# Design review of a nanobody against EIIAB-Man

The target is EIIAB-Man from an uncultured Clostridium species.

Target sequence, possibly a single domain: MVSIIIATHGKLAEGLLDSLEFITGMKDNIRTLSLERSMDVTEYGRILSDTVKEMDDLSGVIVFTDLFLASPYNQAVLGYRNIGKDDKYYVVSGVNLPMLIEAVNLRAMGKDISEIVAEAVENGKEGIHNFMGEYGQSLSVS

Starting nanobody, numbered sequentially along the chain: QVQLQESGGGLVQAGGSLRLSCAASGNTFGFIPMGWYRQAPGKEREFVAAISFLGSTKYADSVKGRFTISRDNAKNTVYLQMNSLKPEDTAVYYCASLGGDYWGQGTQVTVSS

Folding the sequences together gives this model.
């Protein structure tokens, strides 16, 4: 089973997992790692790397992070250096609920980790809409 | 509690088509993948097709290009369009939730040569 880690500033990871379980009933092999205000970033990175090693069962690990180039993302990317050629390790920024919903759906369908990541990223983007930006322009054109 | 009800099975000649439906009832259909399995007499149940909540699909190799799975989330319904049917497709077809333990009663599909 592909392993999922949600790694964010503060309790966002816990809230995302709570909502994901609420709407899908799925929480198996999913862990959260919250960067708290007082936590040392290097220590956070070490805990994240240990969590990846603990969860990895050769199916691979996806680390979903909140902000591109922020501490959770950067620490996850630094952990990549310790992964062998045959390990499957993906780091994704900009996590949202549509992204996580698709990831657990495709995992339950037995999709390969590279397919899961590609589809989750696309559905995370597709789940973001600006009503006035899309419909307001259409109304003004007609 | 989710209950699954299949419909649309029947007898069809080889080369023909059928459309199966699976309606979910109960408090929550959920944001989960749904699928179709089939079981021919004397054989083990086998995977046919699955669809994620957001529409991503997976097919068994034996049905790729002939079967199309779809879902209408507003109606809590999953469909299996079966084209170019072969006698080997004869089976009881079951709707199921992937990642849950919900199964329908099955609908018989018989393809005559």
């Amino acid at each position: 089973m592909v392993s999922i880690i949600i790694a964010t500033h503060g309790k966002l990871a816990e809230g995302l997992l709570d909502s994901l379980e609420f709407i899908t009933g799925m929480k198996d092999n999913i862990r959260t790692l919250s960067l708290e205000r007082s936590m040392d970033v290097t220590e956070y990175g070490r805990i994240l790397s240990d969590t990846v090693k603990e969860m990895d069962d050769l199916s691979g690990v996806i680390v979903f992070t909140d902000l591109f180039l922020a501490s959770p993302y950067n620490q996850a990317v630094l952990g990549y250096r310790n992964i062998g050629k045959d390990d499957k390790y993906y780091v994704v920024s900009g996590v949202n609920l549509p992204m996580l919903i698709e990831a657990v759906n495709l995992r339950a369908m037995g999709k390969d980790i590279s397919e899961i990541v590609a589809e989750a990223v696309e559905n995370g983007k597709e789940g973001i809409h600006n009503f006035m930006g899309e419909y307001g322009q259409s109304l003004s054109v007609s | 509690q989710v209950q699954l009800q299949e419909s649309g099975g029947g007898l069809v000649q080889a080369g023909g088509s059928l459309r199966l439906s699976c309606a979910a009832s109960g408090n929550t259909f959920g944001f989960i993948p749904m699928g179709w399995y089939r079981q021919a007499p004397g054989k083990e149940r086998e995977f046919v097709a699955a669809i994620s909540f957001l529409g991503s699909t997976k097919y068994a190799d034996s049905v790729k290009g002939r079967f199309t799975i779809s879902r209408d989330n507003a109606k809590n319904t999953v469909y299996l369009q079966m084209n170019s049917l072969k006698p080997e497709d004869t089976a009881v077809y079951y709707c199921a939730s992937l990642g849950g333990d919900y199964w329908g009663q099955g609908t018989q599909v018989t393809v005559s040569s």

All structures and binding effects described here come from computation rather than measurement.

## p.Leu54Gln and p.Leu98Ile

Binder Leu54, in CDR2, rests against target Glu102 and Asn123, while Leu98, in CDR3, meets target Met109. With glutamine and isoleucine in their places, predicted affinity rises, and this variant becomes the template for further mutations. Both new residues keep the same partners. Glutamine may suit its polar neighbors, but neither mutation is tested alone.

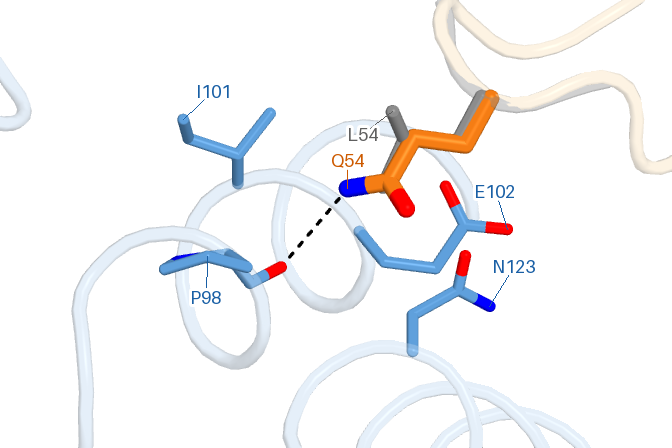
p.Leu54Gln, with the old side chain gray, the new one orange, and target Pro98, Ile101, Glu102 and Asn123 blue. Only one of the repeated predictions is pictured each time, with dashes for its possible hydrogen bonds; the text follows the consensus of the predictions, so the two can differ.

## p.Gln54Phe

Phenylalanine replaces binder Gln54, which lies against target Glu102 and Asn123. The variant comes out ahead in the prediction and becomes the template. Phe54 keeps those partners and also reaches target Ile101, so the ring probably helps by covering more nonpolar surface.

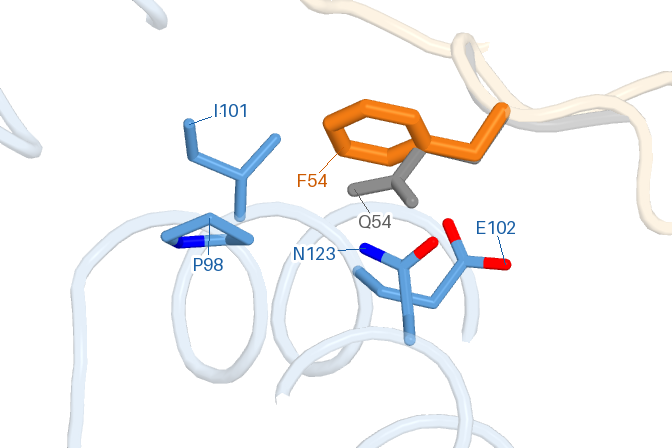
p.Gln54Phe beside target Pro98, Ile101, Glu102 and Asn123.

## p.Ser56Thr and p.Thr57Ile

In CDR2, Ser56 hydrogen-bonds to target Lys111 and Glu119, and the backbone of Thr57 bonds to the same lysine. Predicted affinity holds about level after both mutations, so the template stays. Thr56 instead bonds to target Glu102 and touches Leu106, Ile57 keeps the backbone bond, and binder Lys58 loses its bond to the backbone of target Gly110. Gains and losses may cancel.

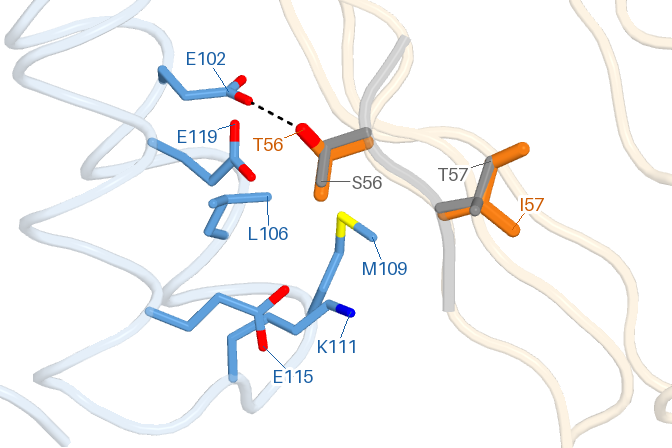
p.Ser56Thr and p.Thr57Ile near target Glu102, Leu106, Lys111 and Glu119.

## p.Phe29Tyr

Phe29, in CDR1, has no lasting contact with the target. Tyrosine here leaves predicted affinity essentially unchanged and is not adopted. It finds no steady target partner either, which probably explains why the added hydroxyl matters little.

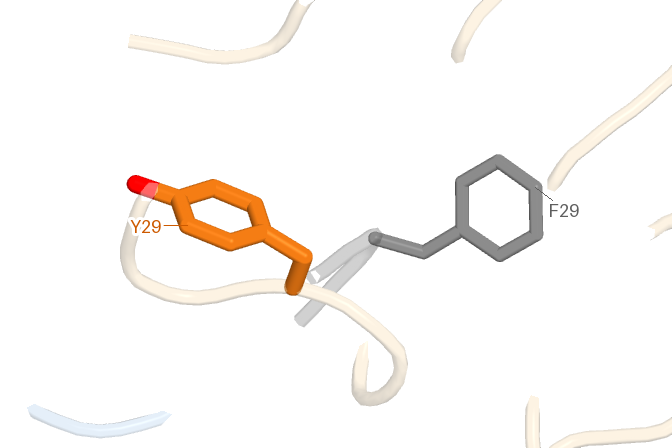
p.Phe29Tyr, with no target residue near enough to draw.

## p.Phe53Trp and p.Phe54Leu

Binder Phe53 bonds through its backbone to target Asn105, while Phe54 covers target Ile101, Glu102 and Asn123. Predicted affinity falls sharply with this pair, and the template stands. Trp53 retains the backbone bond, but Leu54 does not reach Ile101. Binder Phe31 also loses Ile101, and Ser56 its bond to target Lys111. Uncovering Ile101 may contribute, as may the bulk of tryptophan.

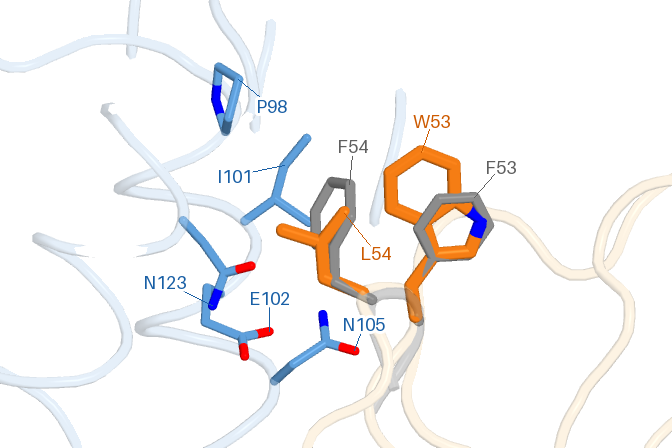
p.Phe53Trp and p.Phe54Leu with target Ile101, Glu102, Asn105 and Asn123.

## p.Ile32Leu and p.Ser56Pro

Ile32, in CDR1, sits against target Thr24 and Met26, and binder Ser56 bonds to target Lys111 and Glu119. This variant comes out behind in the prediction and is set aside. Leu32 only grazes the target, while Pro56 leans on target Glu102 and Leu106 without hydrogen bonds. Looser packing, the missing hydroxyl or proline's rigid backbone could each be responsible.

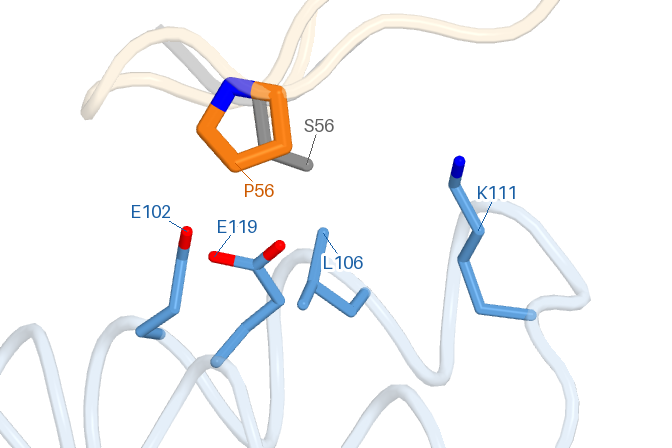
p.Ser56Pro among target Glu102, Leu106, Lys111 and Glu119.

## p.Gly100Leu

Leucine replaces Gly100, a CDR3 residue with no persistent target contact. Predicted affinity hardly moves, and the template keeps glycine. Leu100 just brushes target Thr24, probably burying too little surface to matter.

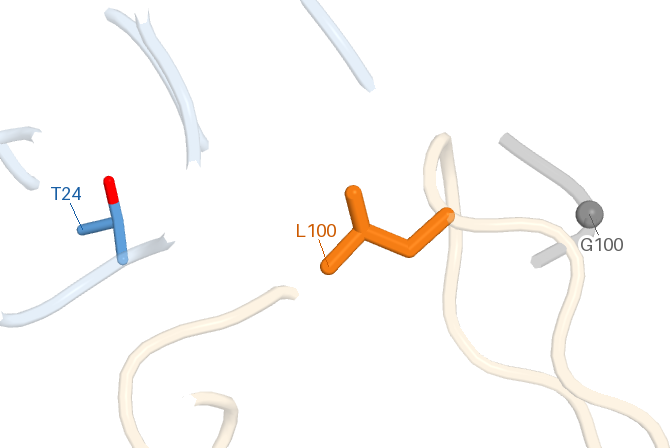
p.Gly100Leu near target Thr24, with the old binder overlaid on the new pose.

## p.Ala50Val, p.Phe53Tyr and p.Ser56Tyr

Three CDR2 residues grow: Ala50, which touches target Met109; Phe53, whose backbone bonds to target Asn105; and Ser56, bonded to target Lys111 and Glu119. The variant comes out far behind in the prediction and is dropped. Val50 and Tyr53 keep their contacts, and Tyr56 spreads over target Leu106, Lys111, Glu115 and Glu119, bonding to Glu115. However, binder Lys58 loses target Met109 and Gly110, suggesting that the added bulk disturbs the neighboring fit.

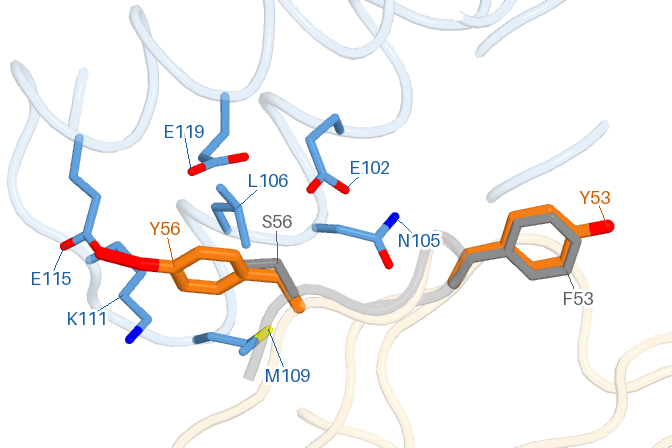
p.Phe53Tyr and p.Ser56Tyr beside target Asn105, Leu106, Lys111, Glu115 and Glu119.

## p.Ser52Asp and p.Thr57Tyr

Binder Ser52 hydrogen-bonds to target Glu102 and touches Asn105, and the binder backbone at Thr57 bonds to target Lys111. Predicted affinity falls steeply, and neither mutation is kept. Asp52 bonds to Asn105 and touches target Met109, but puts a negative charge beside Glu102, making repulsion a likely cause. Tyr57 keeps the backbone bond. Elsewhere in the binder, Phe31 loses target Ile101, Phe53 loses its bond to Asn105, and Ser56 trades Lys111 for Glu102.

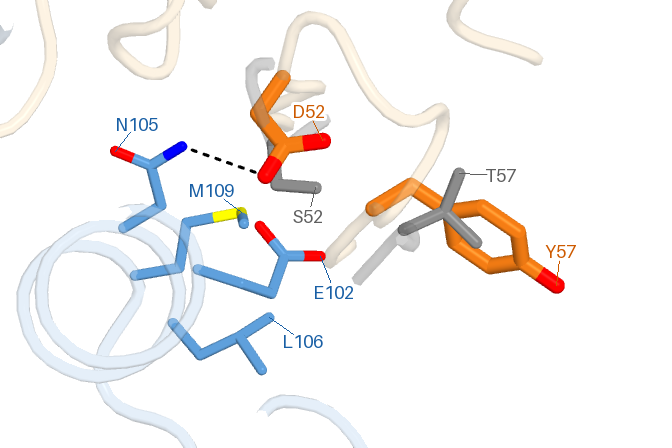
p.Ser52Asp and p.Thr57Tyr with target Glu102, Asn105, Leu106 and Met109.

## p.Pro33Leu and p.Ile51Val

Binder Pro33 nestles among target Met26, Asn105 and Met109, whereas binder Ile51 only skims Met109. The pair brings a large fall in predicted affinity, so the template remains. No reliable binding pose emerges, leaving the new contacts unknown. Loss of the compact proline is a plausible cause, though it is not isolated.

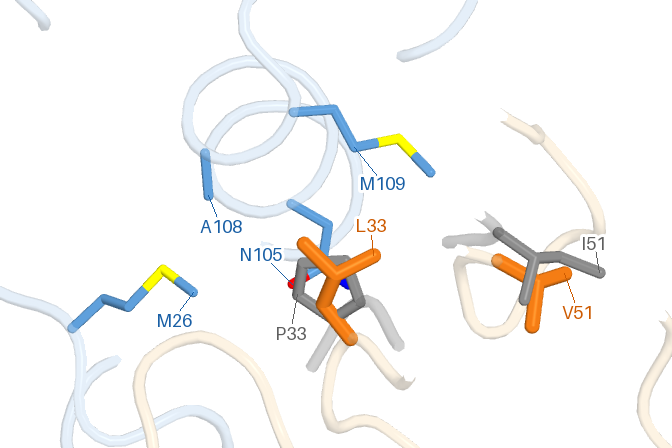
p.Pro33Leu and p.Ile51Val with target Met26, Asn105, Ala108 and Met109.

## p.Phe31Ala, p.Phe53Leu and p.Phe54Tyr

Binder Phe31 lies against target Ile23 and Ile101, and its backbone bonds to Ile23 and Asn105. The binder backbone at Phe53 also bonds to Asn105, while Phe54 covers target Ile101, Glu102 and Asn123. In the prediction this variant ends far behind, and it is discarded. These backbone bonds survive and Tyr54 keeps the same partners, but Ala31 packs against neither isoleucine, and binder Lys58 loses target Gly110. The lost hydrophobic packing probably contributes.

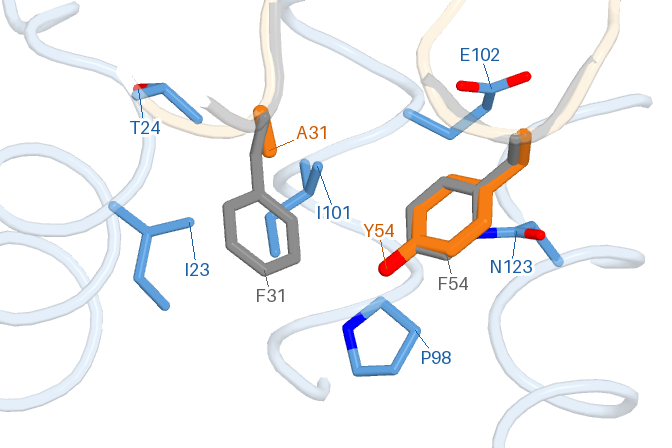
p.Phe31Ala and p.Phe54Tyr near target Ile23, Ile101, Glu102 and Asn123.

## p.Ala50Val

Binder Ala50, which touches target Met109, now changes to valine alone. Predicted affinity falls, so alanine stays. Val50 still meets Met109, and the contacts do not explain the loss. A branched side chain may be too bulky here.

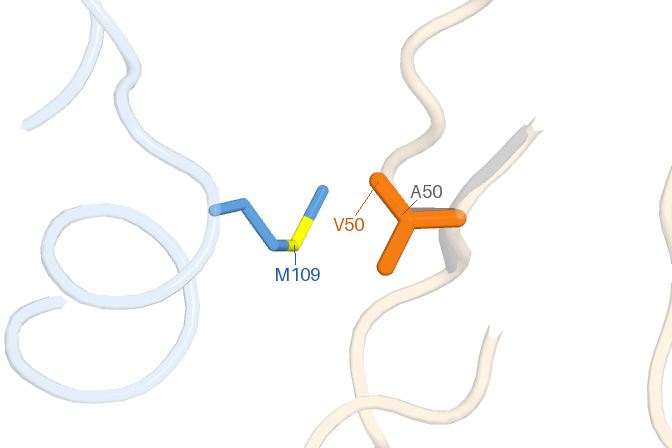
p.Ala50Val beside target Met109.

## p.Gly30Lys, p.Phe31Tyr and p.Ser52Asp

In the binder, Gly30 lightly touches target Ile23, Phe31 spans target Ile23 and Ile101, and Ser52 bonds to target Glu102. Predicted affinity falls a long way, and the template is retained. The variant cannot be placed on the target with confidence. Asp52 again accompanies a large loss, consistent with repulsion from Glu102, although the CDR1 mutations may add to it.

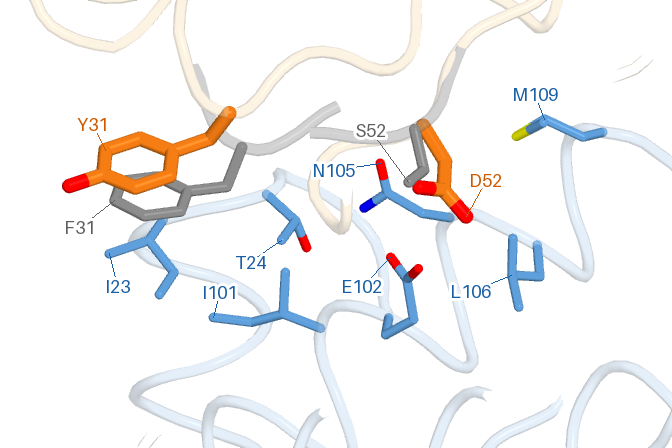
p.Phe31Tyr and p.Ser52Asp overlaid on the earlier design's pose, with target Ile23, Ile101, Glu102 and Asn105.

## p.Phe29Tyr, p.Phe31Met and p.Ser56Thr

Binder Phe29 has no steady target partner, Phe31 covers target Ile23 and Ile101, and Ser56 bonds to target Lys111 and Glu119. The combination comes out ahead in the prediction and becomes the template. Tyr29 remains unengaged, Met31 preserves the packing and backbone bonds of phenylalanine, and Thr56 bonds to target Glu102 and touches Leu106. The mutations at 29 and 56 appear earlier in neutral variants, so flexible methionine may fit the isoleucines better, but a joint effect is also possible.

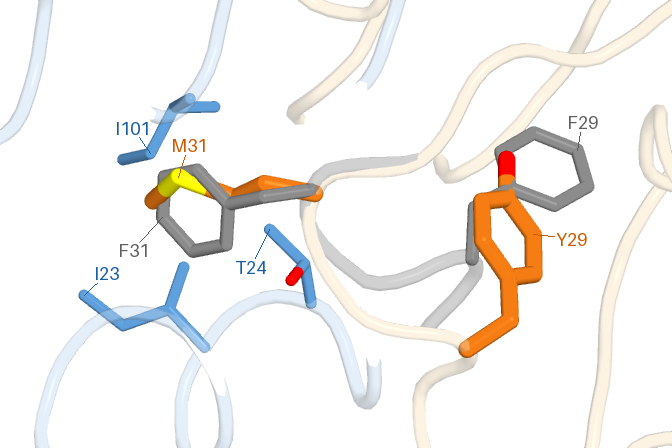
p.Phe29Tyr and p.Phe31Met with target Ile23, Thr24 and Ile101.

## p.Gly30Asp, p.Met31Phe and p.Thr56Pro

Binder Gly30 grazes target Ile23, Met31 rests on target Ile23 and Ile101, and Thr56 engages target Glu102 and Leu106. With these three mutations predicted affinity falls, leaving the template in place. Asp30 still only grazes Ile23, Phe31 keeps just its backbone bond to target Asn105, and Pro56 touches Leu106 without bonding to Glu102. Binder Tyr29 now meets target Ile23, Thr24 and Gly25, suggesting a CDR1 shift that does not make up for the losses.

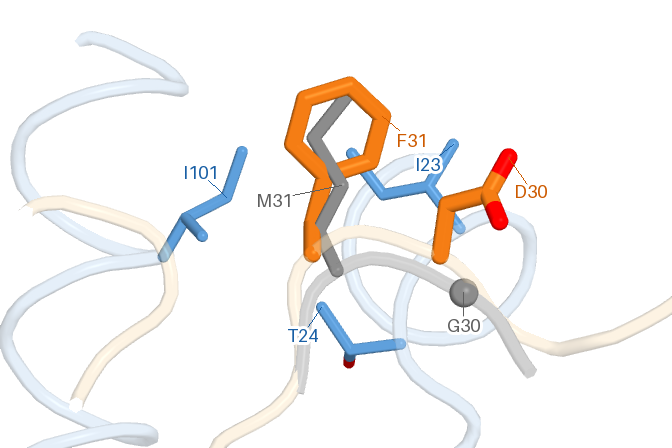
p.Gly30Asp and p.Met31Phe near target Ile23, Thr24 and Ile101.

## The final design and what the target favors

The best design carries p.Phe29Tyr, p.Phe31Met, p.Leu54Phe, p.Ser56Thr and p.Leu98Ile. It comes out far ahead of the starting nanobody in the prediction, with moderate confidence in its modelled interface.

Final sequence: QVQLQESGGGLVQAGGSLRLSCAASGNTYGMIPMGWYRQAPGKEREFVAAISFFGTTKYADSVKGRFTISRDNAKNTVYLQMNSLKPEDTAVYYCASIGGDYWGQGTQVTVSS

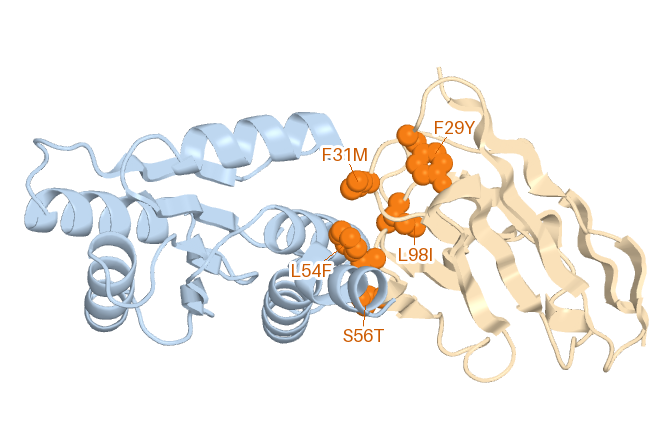
The final complex, with the target pale blue, the binder pale orange, and side chains that differ from the start as orange spheres.

The predictions favor an interface carried mainly by CDR1 and CDR2. Target Ile23 and Ile101 are best covered by sizable hydrophobic side chains, here binder Met31 and Phe54, with Ile32 against target Thr24 and Met26. Around target Met109, the favored binder keeps compact Pro33 and Ala50 alongside Lys58 and Ile98. Small hydroxyl-bearing residues at binder positions 52 and 56 suit target Glu102, while the backbone at 31, 53 and 57 supplies hydrogen bonds to target Ile23, Asn105 and Lys111.

The predictions disfavor valine at binder position 50. They also disfavor variants with aspartate at 52, leucine at 33, alanine at 31, proline or tyrosine at 56, or a replacement for Phe53, although each of these is seen only alongside other mutations.